Mutations in a minibinder against an asterid nucleotide-diphospho-sugar transferase

The target is a nucleotide-diphospho-sugar transferase from asterids, and the sequence used may represent a single domain of it. The site combines a β-strand near its C-terminus with the face of a neighboring helix.

Target sequence: MYRDELETALDGASMANKTVIITIVNRAYTEGDKPMLDIFLDGFWLGENTRQLTNHLLVVAVDQTAFERCRFLRLHCYWLKTEGKDFANEKTFMSKDFIKMMWKRTHFLGDVLRRGYNFVFTVSQF

Starting binder, 89 residues: PPRRELPPLPLLVYVVRPEVEDGEPIPRVELYHIIRRFDDGSVDARTAEVRARRSPDPEEGTRRLEDAMTEAERLVAEGGPLVQIPAAN

Folding the sequences together gives this model.
Amino acid sequence: MYRDELETALDGASMANKTVIITIVNRAYTEGDKPMLDIFLDGFWLGENTRQLTNHLLVVAVDQTAFERCRFLRLHCYWLKTEGKDFANEKTFMSKDFIKMMWKRTHFLGDVLRRGYNFVFTVSQF
Amino acid sequence: PPRRELPPLPLLVYVVRPEVEDGEPIPRVELYHIIRRFDDGSVDARTAEVRARRSPDPEEGTRRLEDAMTEAERLVAEGGPLVQIPAAN
């Protein structure tokens, strides 16, 4: 069996039953006076049992800034990189780049399932 | 003493478990829209369940998963059943 970087991250974060808690973050999620990632993590620190769930959280970063924040917080991290094409056209409104981002997220989740993992995927609606 | 309601945190939680059929996983998408949360860790949520049909083509499989997640979101937005989820797994 071949093990790549994603499999290593999934294995490191998974529970015994191969369940992984997944959140996907970008730079905006990690910056500002009250970063959304920090607020999300505070929800795990309320008690001993919920704090242990952070051991099974995989933070999937879509840019370098988010990945470095994840590593600084000593979480399980995976950097979901572009397929070798430049998607840095941030000036394009919510058009082609937004649709590609959504597809990339869902394709990633499909890959996790194809590898045989259950997952709990969380999204903040802001 | 009754449990105390915490400030809202607009959160969607997708629980996706593969079912095995002929050795192939079939995603079952359960969506929980957290409406209220409490200091004991319990939540009230609206829920929906949608199955994503299998495809041997990874791109079509991804499209079907996205469609299932989107449909689950629509069902919850239309007012799915309200359930209470306890704090412990």

In the starting design, the binder's first strand pairs with the target strand: binder L12, Y14 and V16 form backbone hydrogen bonds with target V123, F121 and F119, respectively. The binder's first helix lies against the target helix that carries W103, T106, H107 and L109. All structures and binding effects here are model predictions, and experiments might show something different. Each mutant is made from the running best and compared with it.

Mutant 1. P18→Q with A88→P is predicted to help binding. In the binder's first strand, P18 only rests against target N118. Q18 packs on target L113, hydrogen-bonds to that residue's backbone, and bonds to N118 through its own backbone. Unlike proline, glutamine has a backbone NH and a flexible polar side chain, which plausibly suit the end of a strand pairing. Position 88, in the C-terminal loop, has no steady target contact before or after. The contacts point to Q18, but the mutations are not tested separately. Both are carried forward.

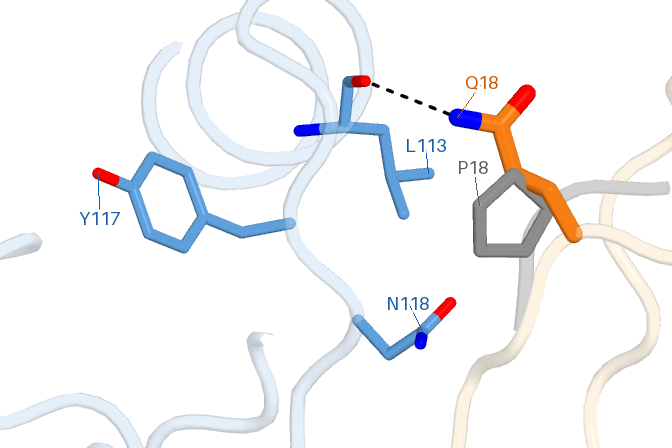
P18→Q near target L113, Y117 and N118, with the old side chain in gray, the new one in orange and target residues in blue. These views use one predicted model apiece and draw its polar contacts as dashes; a bond that most other predictions lack is treated as absent in the text.

Mutant 2. L9→M with Q18→S is a probable wash in predicted binding. In the loop before the first strand, binder L9 touches target M36, I39 and F126, whereas methionine touches only I39. S18 keeps the backbone bond to target N118 but gives up both the packing and the hydrogen bond at L113. Unless the mutations offset each other, those glutamine contacts appear dispensable. The running best is unchanged.

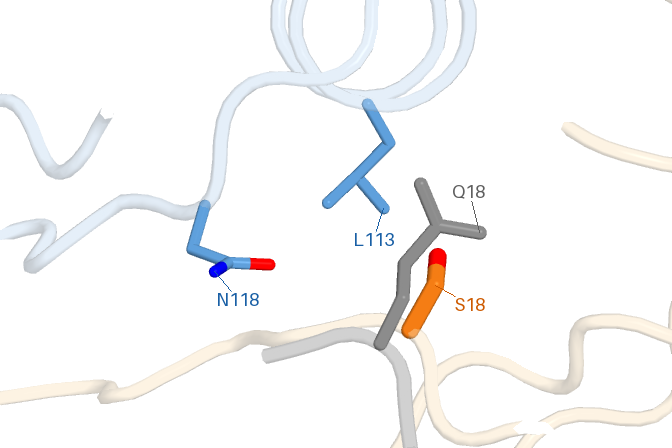
Q18→S beside target L113 and N118.

Mutant 3. T62→H lowers predicted affinity relative to the running best. T62, on the binder helix, packs against target W103, T106 and H107. Histidine hydrogen-bonds to target H107 and R114 and packs on H107 and G110, but leaves W103 and T106. Binder P58 also loses target R114, and binder L65 loses T106. The ring may be too large for the space between the helices, a cost the new hydrogen bonds evidently do not repay. The mutation is dropped.

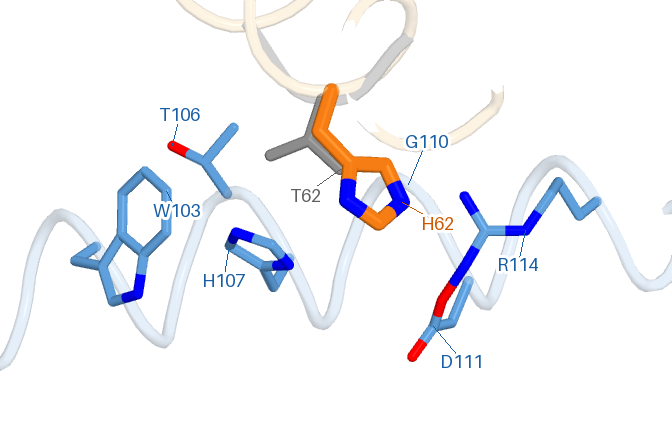
T62→H among target W103, T106, H107, G110, D111 and R114.

Mutant 4. Q18→Y is predicted to hurt binding severely. Tyrosine keeps the packing on target L113 and the backbone bond to N118, but lacks the hydrogen bond to the L113 backbone. Elsewhere, binder T62 gains a hydrogen bond to target R114, and binder L11 comes away from target V123. Serine lacks the same L113 bond in mutant 2 without a net penalty, so the bulk of the ring is the likelier problem. Q18 stays.

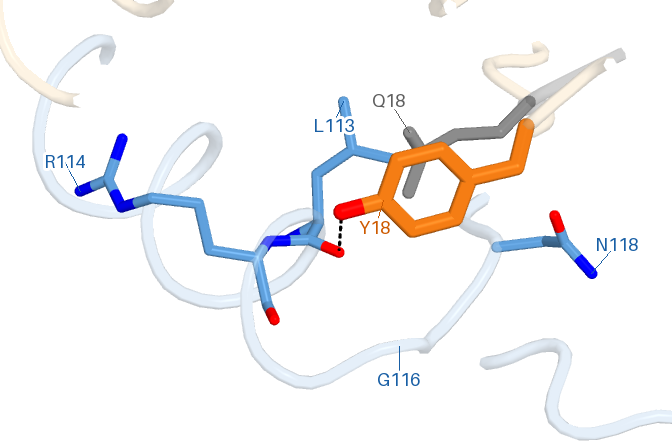
Q18→Y near target L113, R114, G116 and N118.

Mutant 5. T62→V probably makes no difference on the target, according to the prediction. Valine still packs on target T106 and H107, though not W103, while binder L12 loses target Q125 and binder P58 loses R114. Valine has nearly the shape of threonine without the hydroxyl, suggesting that compact size matters more here than polarity. The W103 and R114 contacts also disappear in mutant 3, so their loss alone is unlikely to explain that decline. T62 is retained.

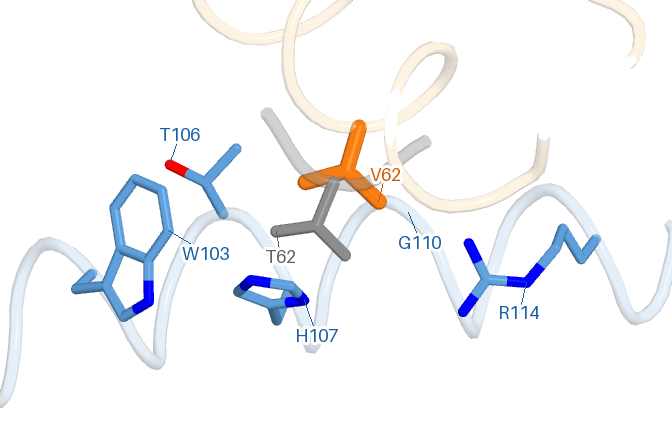
T62→V facing target W103, T106, H107, G110 and R114.

Mutant 6. V13→L with T62→Y brings a decline in computed affinity. In the first strand, leucine keeps the valine's contact with target T122 and adds V120. On the helix, Y62 touches only target H107, abandoning W103 and T106. Binder L11, P58 and M69 lose their packing on target V123, R114 and F121, respectively. Another ring at position 62 fits the idea of crowding between the helices, although a contribution from L13 cannot be excluded. Neither mutation is kept.

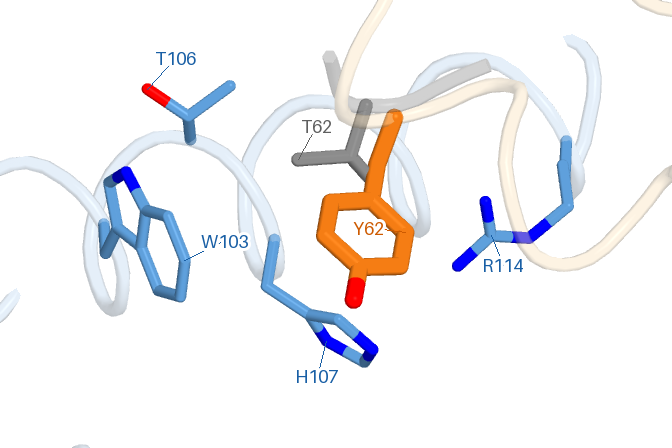
T62→Y with target W103, T106, H107 and R114.

Mutant 7. E66→P seems, in the model, to hurt binding. Both glutamate and proline pack on target T106 from the binder helix, so the visible losses lie elsewhere: binder T62 leaves target W103 and T106, and binder P58 leaves R114. Proline cannot donate the backbone hydrogen bond a helix relies on, and it may distort the preceding turns that hold these residues against the target. It is discarded.

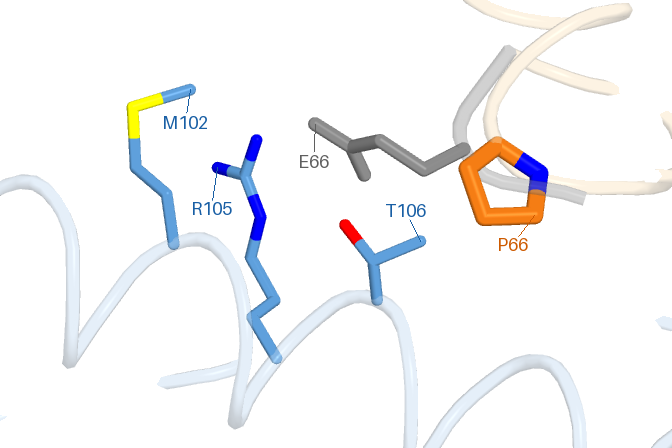
E66→P near target M102, R105 and T106.

Mutant 8. E66→W is a probable improvement in predicted binding. Where glutamate touches only target T106, tryptophan packs on M102, W103 and T106. Binder Q18 also gains a hydrogen bond to the backbone of target Y117. The methionine and tryptophan of the target offer a nonpolar surface that an indole can cover better than a carboxylate, which likely accounts for the gain. Position 66 thus appears to have room for a ring, although it sits just one helical turn from position 62. This mutant becomes the running best.

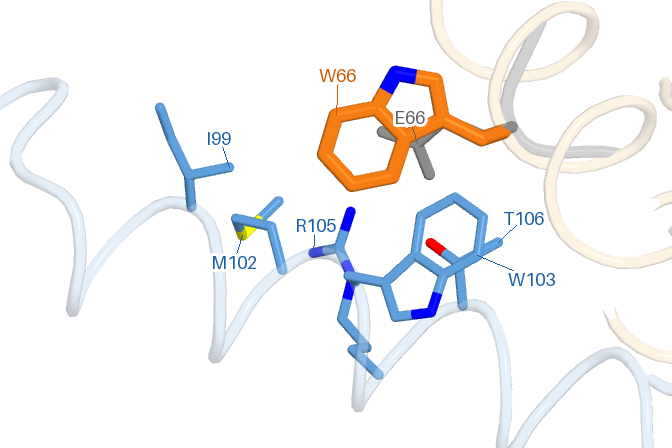
E66→W beside target I99, M102, W103, R105 and T106.

Mutant 9. A87→D leaves predicted affinity level with the running best. Neither residue makes a steady target contact from the binder's C-terminal loop, so the added charge presumably faces solvent. Binder L9 picks up target F126, and binder Q18 loses its bond to the Y117 backbone, with no evident net effect. A87 stays.

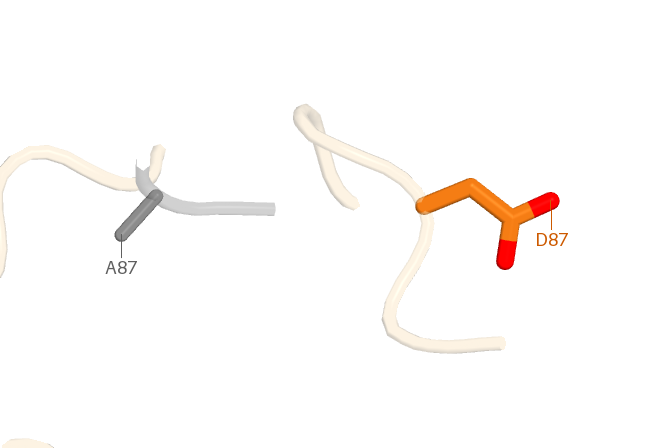
A87→D, with the old binder laid onto the new pose and no target residue close enough to be drawn.

Mutant 10. L12→Y seems not to matter for predicted binding. Leucine and tyrosine make the same backbone hydrogen bond from the binder's first strand to target V123, and the ring adds no steady packing. Because this pairing runs through the main chain, it can plausibly accommodate either side chain. The running best keeps L12.

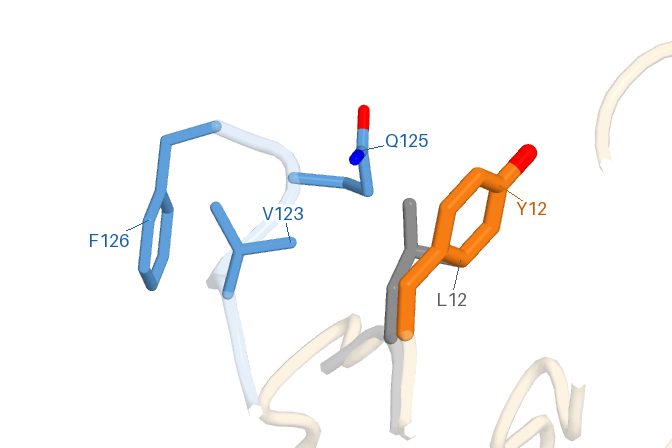
L12→Y near target V123, Q125 and F126.

Mutant 11. L12→F with R17→D is a probable impairment in modelled binding. F12 preserves the backbone bond to target V123 and adds packing on Q125. Farther along the same binder strand, aspartate packs on target N118 just as arginine does. These contacts do not explain the decline. Since tyrosine is tolerated at position 12, suspicion falls on D17, which reverses a charge and is a poor strand former, but it is not tested alone. Both mutations are dropped.

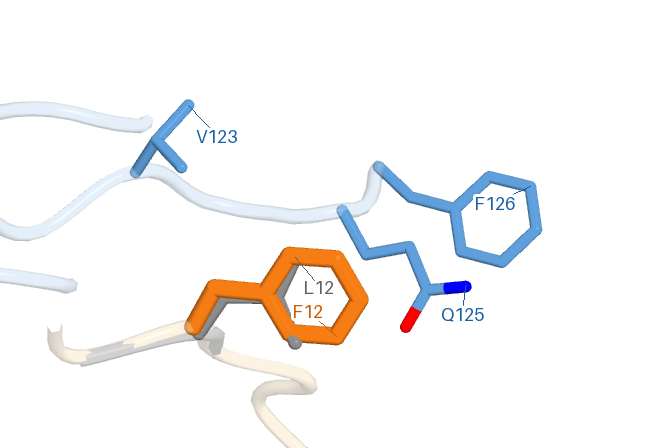
L12→F with target V123, Q125 and F126.

Mutant 12. L9→M with P58→R shows no departure from the running best in computed affinity. Binder L9, which here only grazes target M36 and I39, gives way to a methionine that packs on F126. On the binder helix, P58 packs on target R114. Arginine keeps that contact, packs on and hydrogen-bonds to H107, and forms a salt bridge with D111. It also places a positive charge near R114, and repulsion there may cancel the benefit of the new polar contacts. Neither mutation is carried forward.

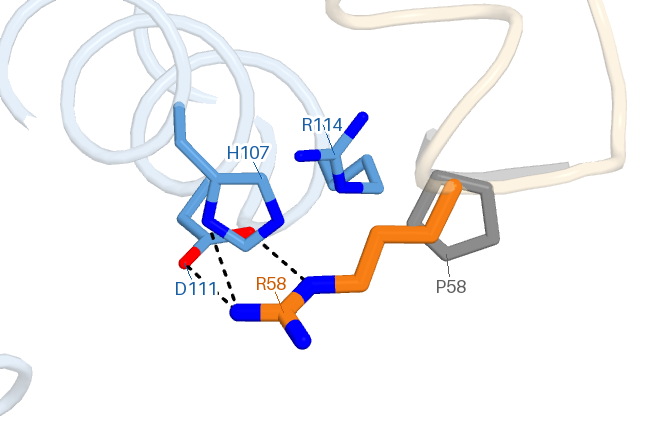
P58→R among target H107, D111 and R114.

Mutant 13. L12→F with E59→R is not expected to matter for binding. F12 again keeps the backbone bond to target V123. On the binder helix, E59 only brushes target W103 and H107, and arginine has no steady contact at all. Binder T62 gains a hydrogen bond to H107, while binder Q18 loses the one to the Y117 backbone. Position 59 appears peripheral, and the tolerance of F12 here strengthens the suspicion about D17 in mutant 11. The running best stands.

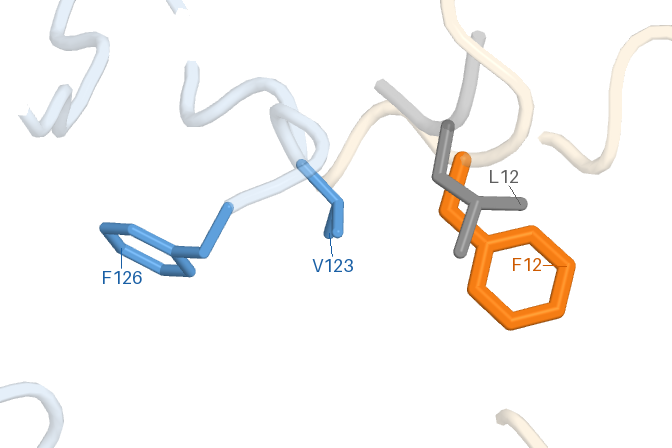
L12→F beside target V123 and F126.

Mutant 14. Q18→Y, now in the binder carrying W66, is a probable impairment in predicted binding. Tyrosine retains the packing on target L113, the hydrogen bond to its backbone and the backbone bond to N118. The bond to the Y117 backbone is lost, and binder P27 no longer packs on L113. The Y117 bond also disappears without penalty in mutants 9 and 13, so, as in mutant 4, a poor fit of the ring is the more consistent explanation. Q18 is retained.

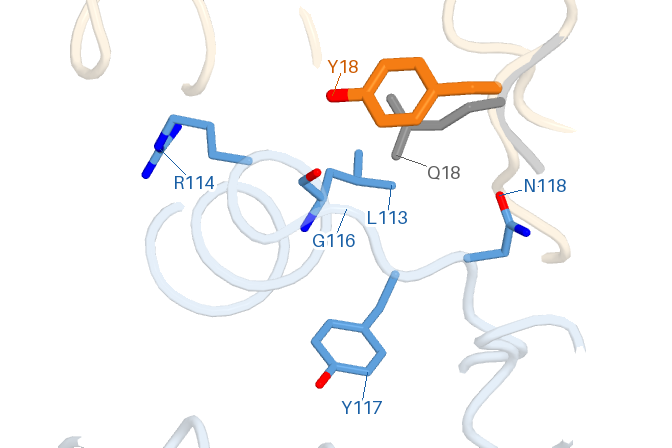
Q18→Y with target L113, R114, G116, Y117 and N118.

Mutant 15. M69→Y causes a steep decline in predicted affinity. From the binder helix, M69 touches both L109 on the target helix and F121 on the target strand. Tyrosine keeps only L109, while binder L9 gains a distant contact with target F126. A flexible methionine can mold itself to this hydrophobic junction, whereas a rigid ring with a hydroxyl probably cannot. The mutation is discarded.

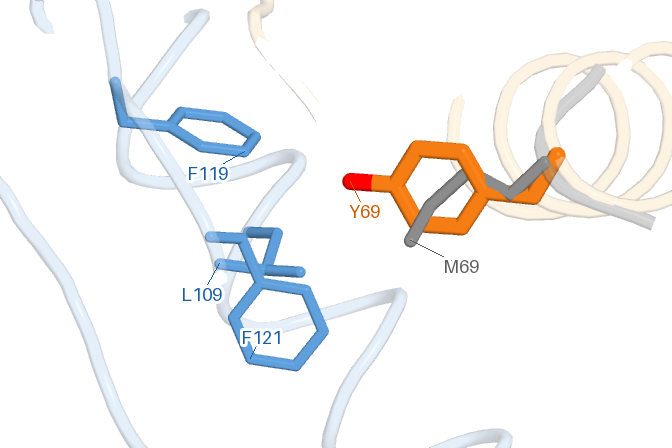
M69→Y near target L109, F119 and F121.

Mutant 16. L12→T with L65→W is predicted to hurt binding severely. The model cannot place this binder on the target with confidence, so no new contacts can be assigned. Beforehand, L12 in the binder strand bonds to the backbone of target V123, and L65 in the binder helix packs on T106, L109 and L113. Tryptophan could well overfill that central hydrophobic position. However, threonine at position 12 is not tested alone, so the cause remains uncertain. Both are dropped.

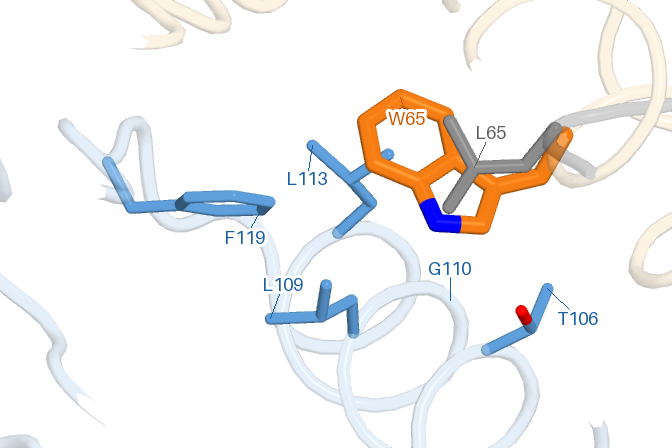
L65→W with target T106, L109, G110, L113 and F119.

Mutant 17. P88→L is a probable wash in modelled binding. Neither proline nor leucine holds a steady target contact from the binder's C-terminal loop. This indifference is consistent with Q18 supplying the gain in mutant 1, though it does not prove it. P88 stays.

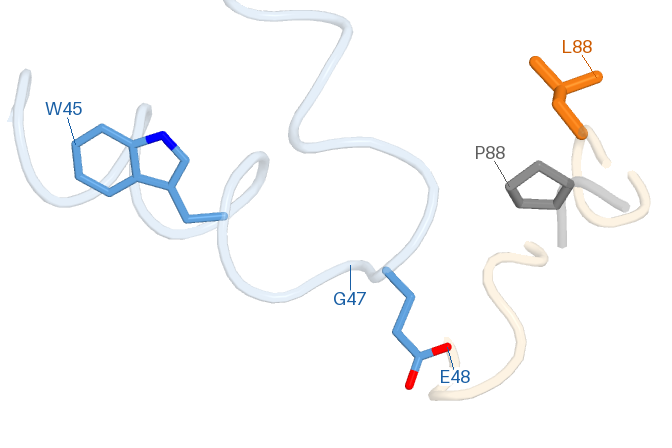
P88→L with target W45, G47 and E48.

Mutant 18. P27→L improves predicted affinity over the running best. In the binder's second strand, both residues pack on target L113, so the contacts alone do not explain the gain. Leucine may cover that hydrophobic side chain more fully, and replacing proline may also favor a more regular strand. The mutation is carried forward.

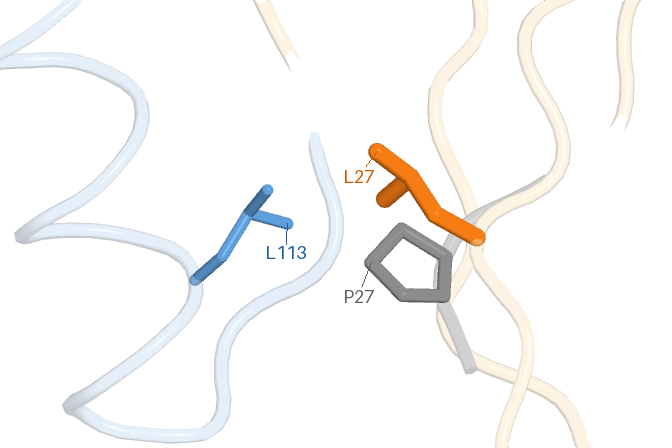
P27→L against target L113.

Mutant 18 is the best design overall and carries P18→Q, P27→L, E66→W and A88→P. Its predicted binding is far better than that of the starting design, and its interface is modelled with confidence.

Final binder: PPRRELPPLPLLVYVVRQEVEDGEPILRVELYHIIRRFDDGSVDARTAEVRARRSPDPEEGTRRLWDAMTEAERLVAEGGPLVQIPAPN

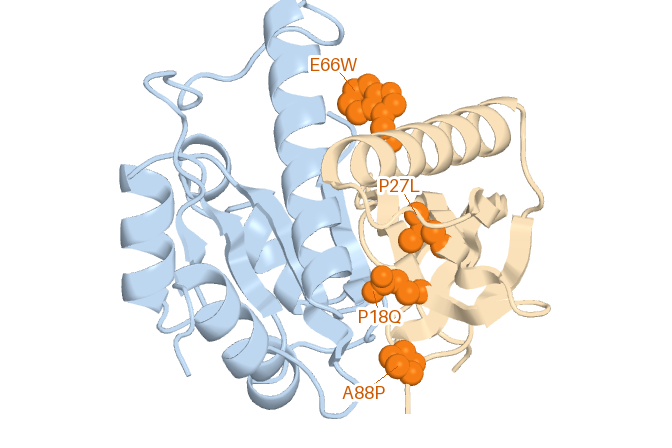
The final complex, with the target in pale blue, the binder in pale orange and the side chains that differ from the start as orange spheres.

The predictions favor a binder that pairs with the target strand while covering the adjacent helix. Binder positions 10, 12, 14 and 16 supply backbone bonds to target Q125, V123, F121 and F119, and position 12 accepts leucine or an aromatic residue. Position 18 favors glutamine, with serine apparently tolerated, and leucine is preferred to proline at position 27, against target L113. On the binder helix, the preferred pattern is a compact threonine or valine at 62, leucine at 65 against target T106, L109 and L113, tryptophan at 66 over M102 and W103, and methionine at 69 between L109 and F121.

The predictions disfavor tyrosine at binder positions 18 and 69, rings at 62 and proline at 66. Tryptophan at 65 and aspartate at 17 are also suspect, although each appears only alongside another mutation. The substitutions tried at 9, 58, 59 and 87, and leucine at 88, bring no predicted gain. Extra hydrogen bonds or a salt bridge do not by themselves improve the predictions, which appear to reward nonpolar side chains sized to the space the target offers.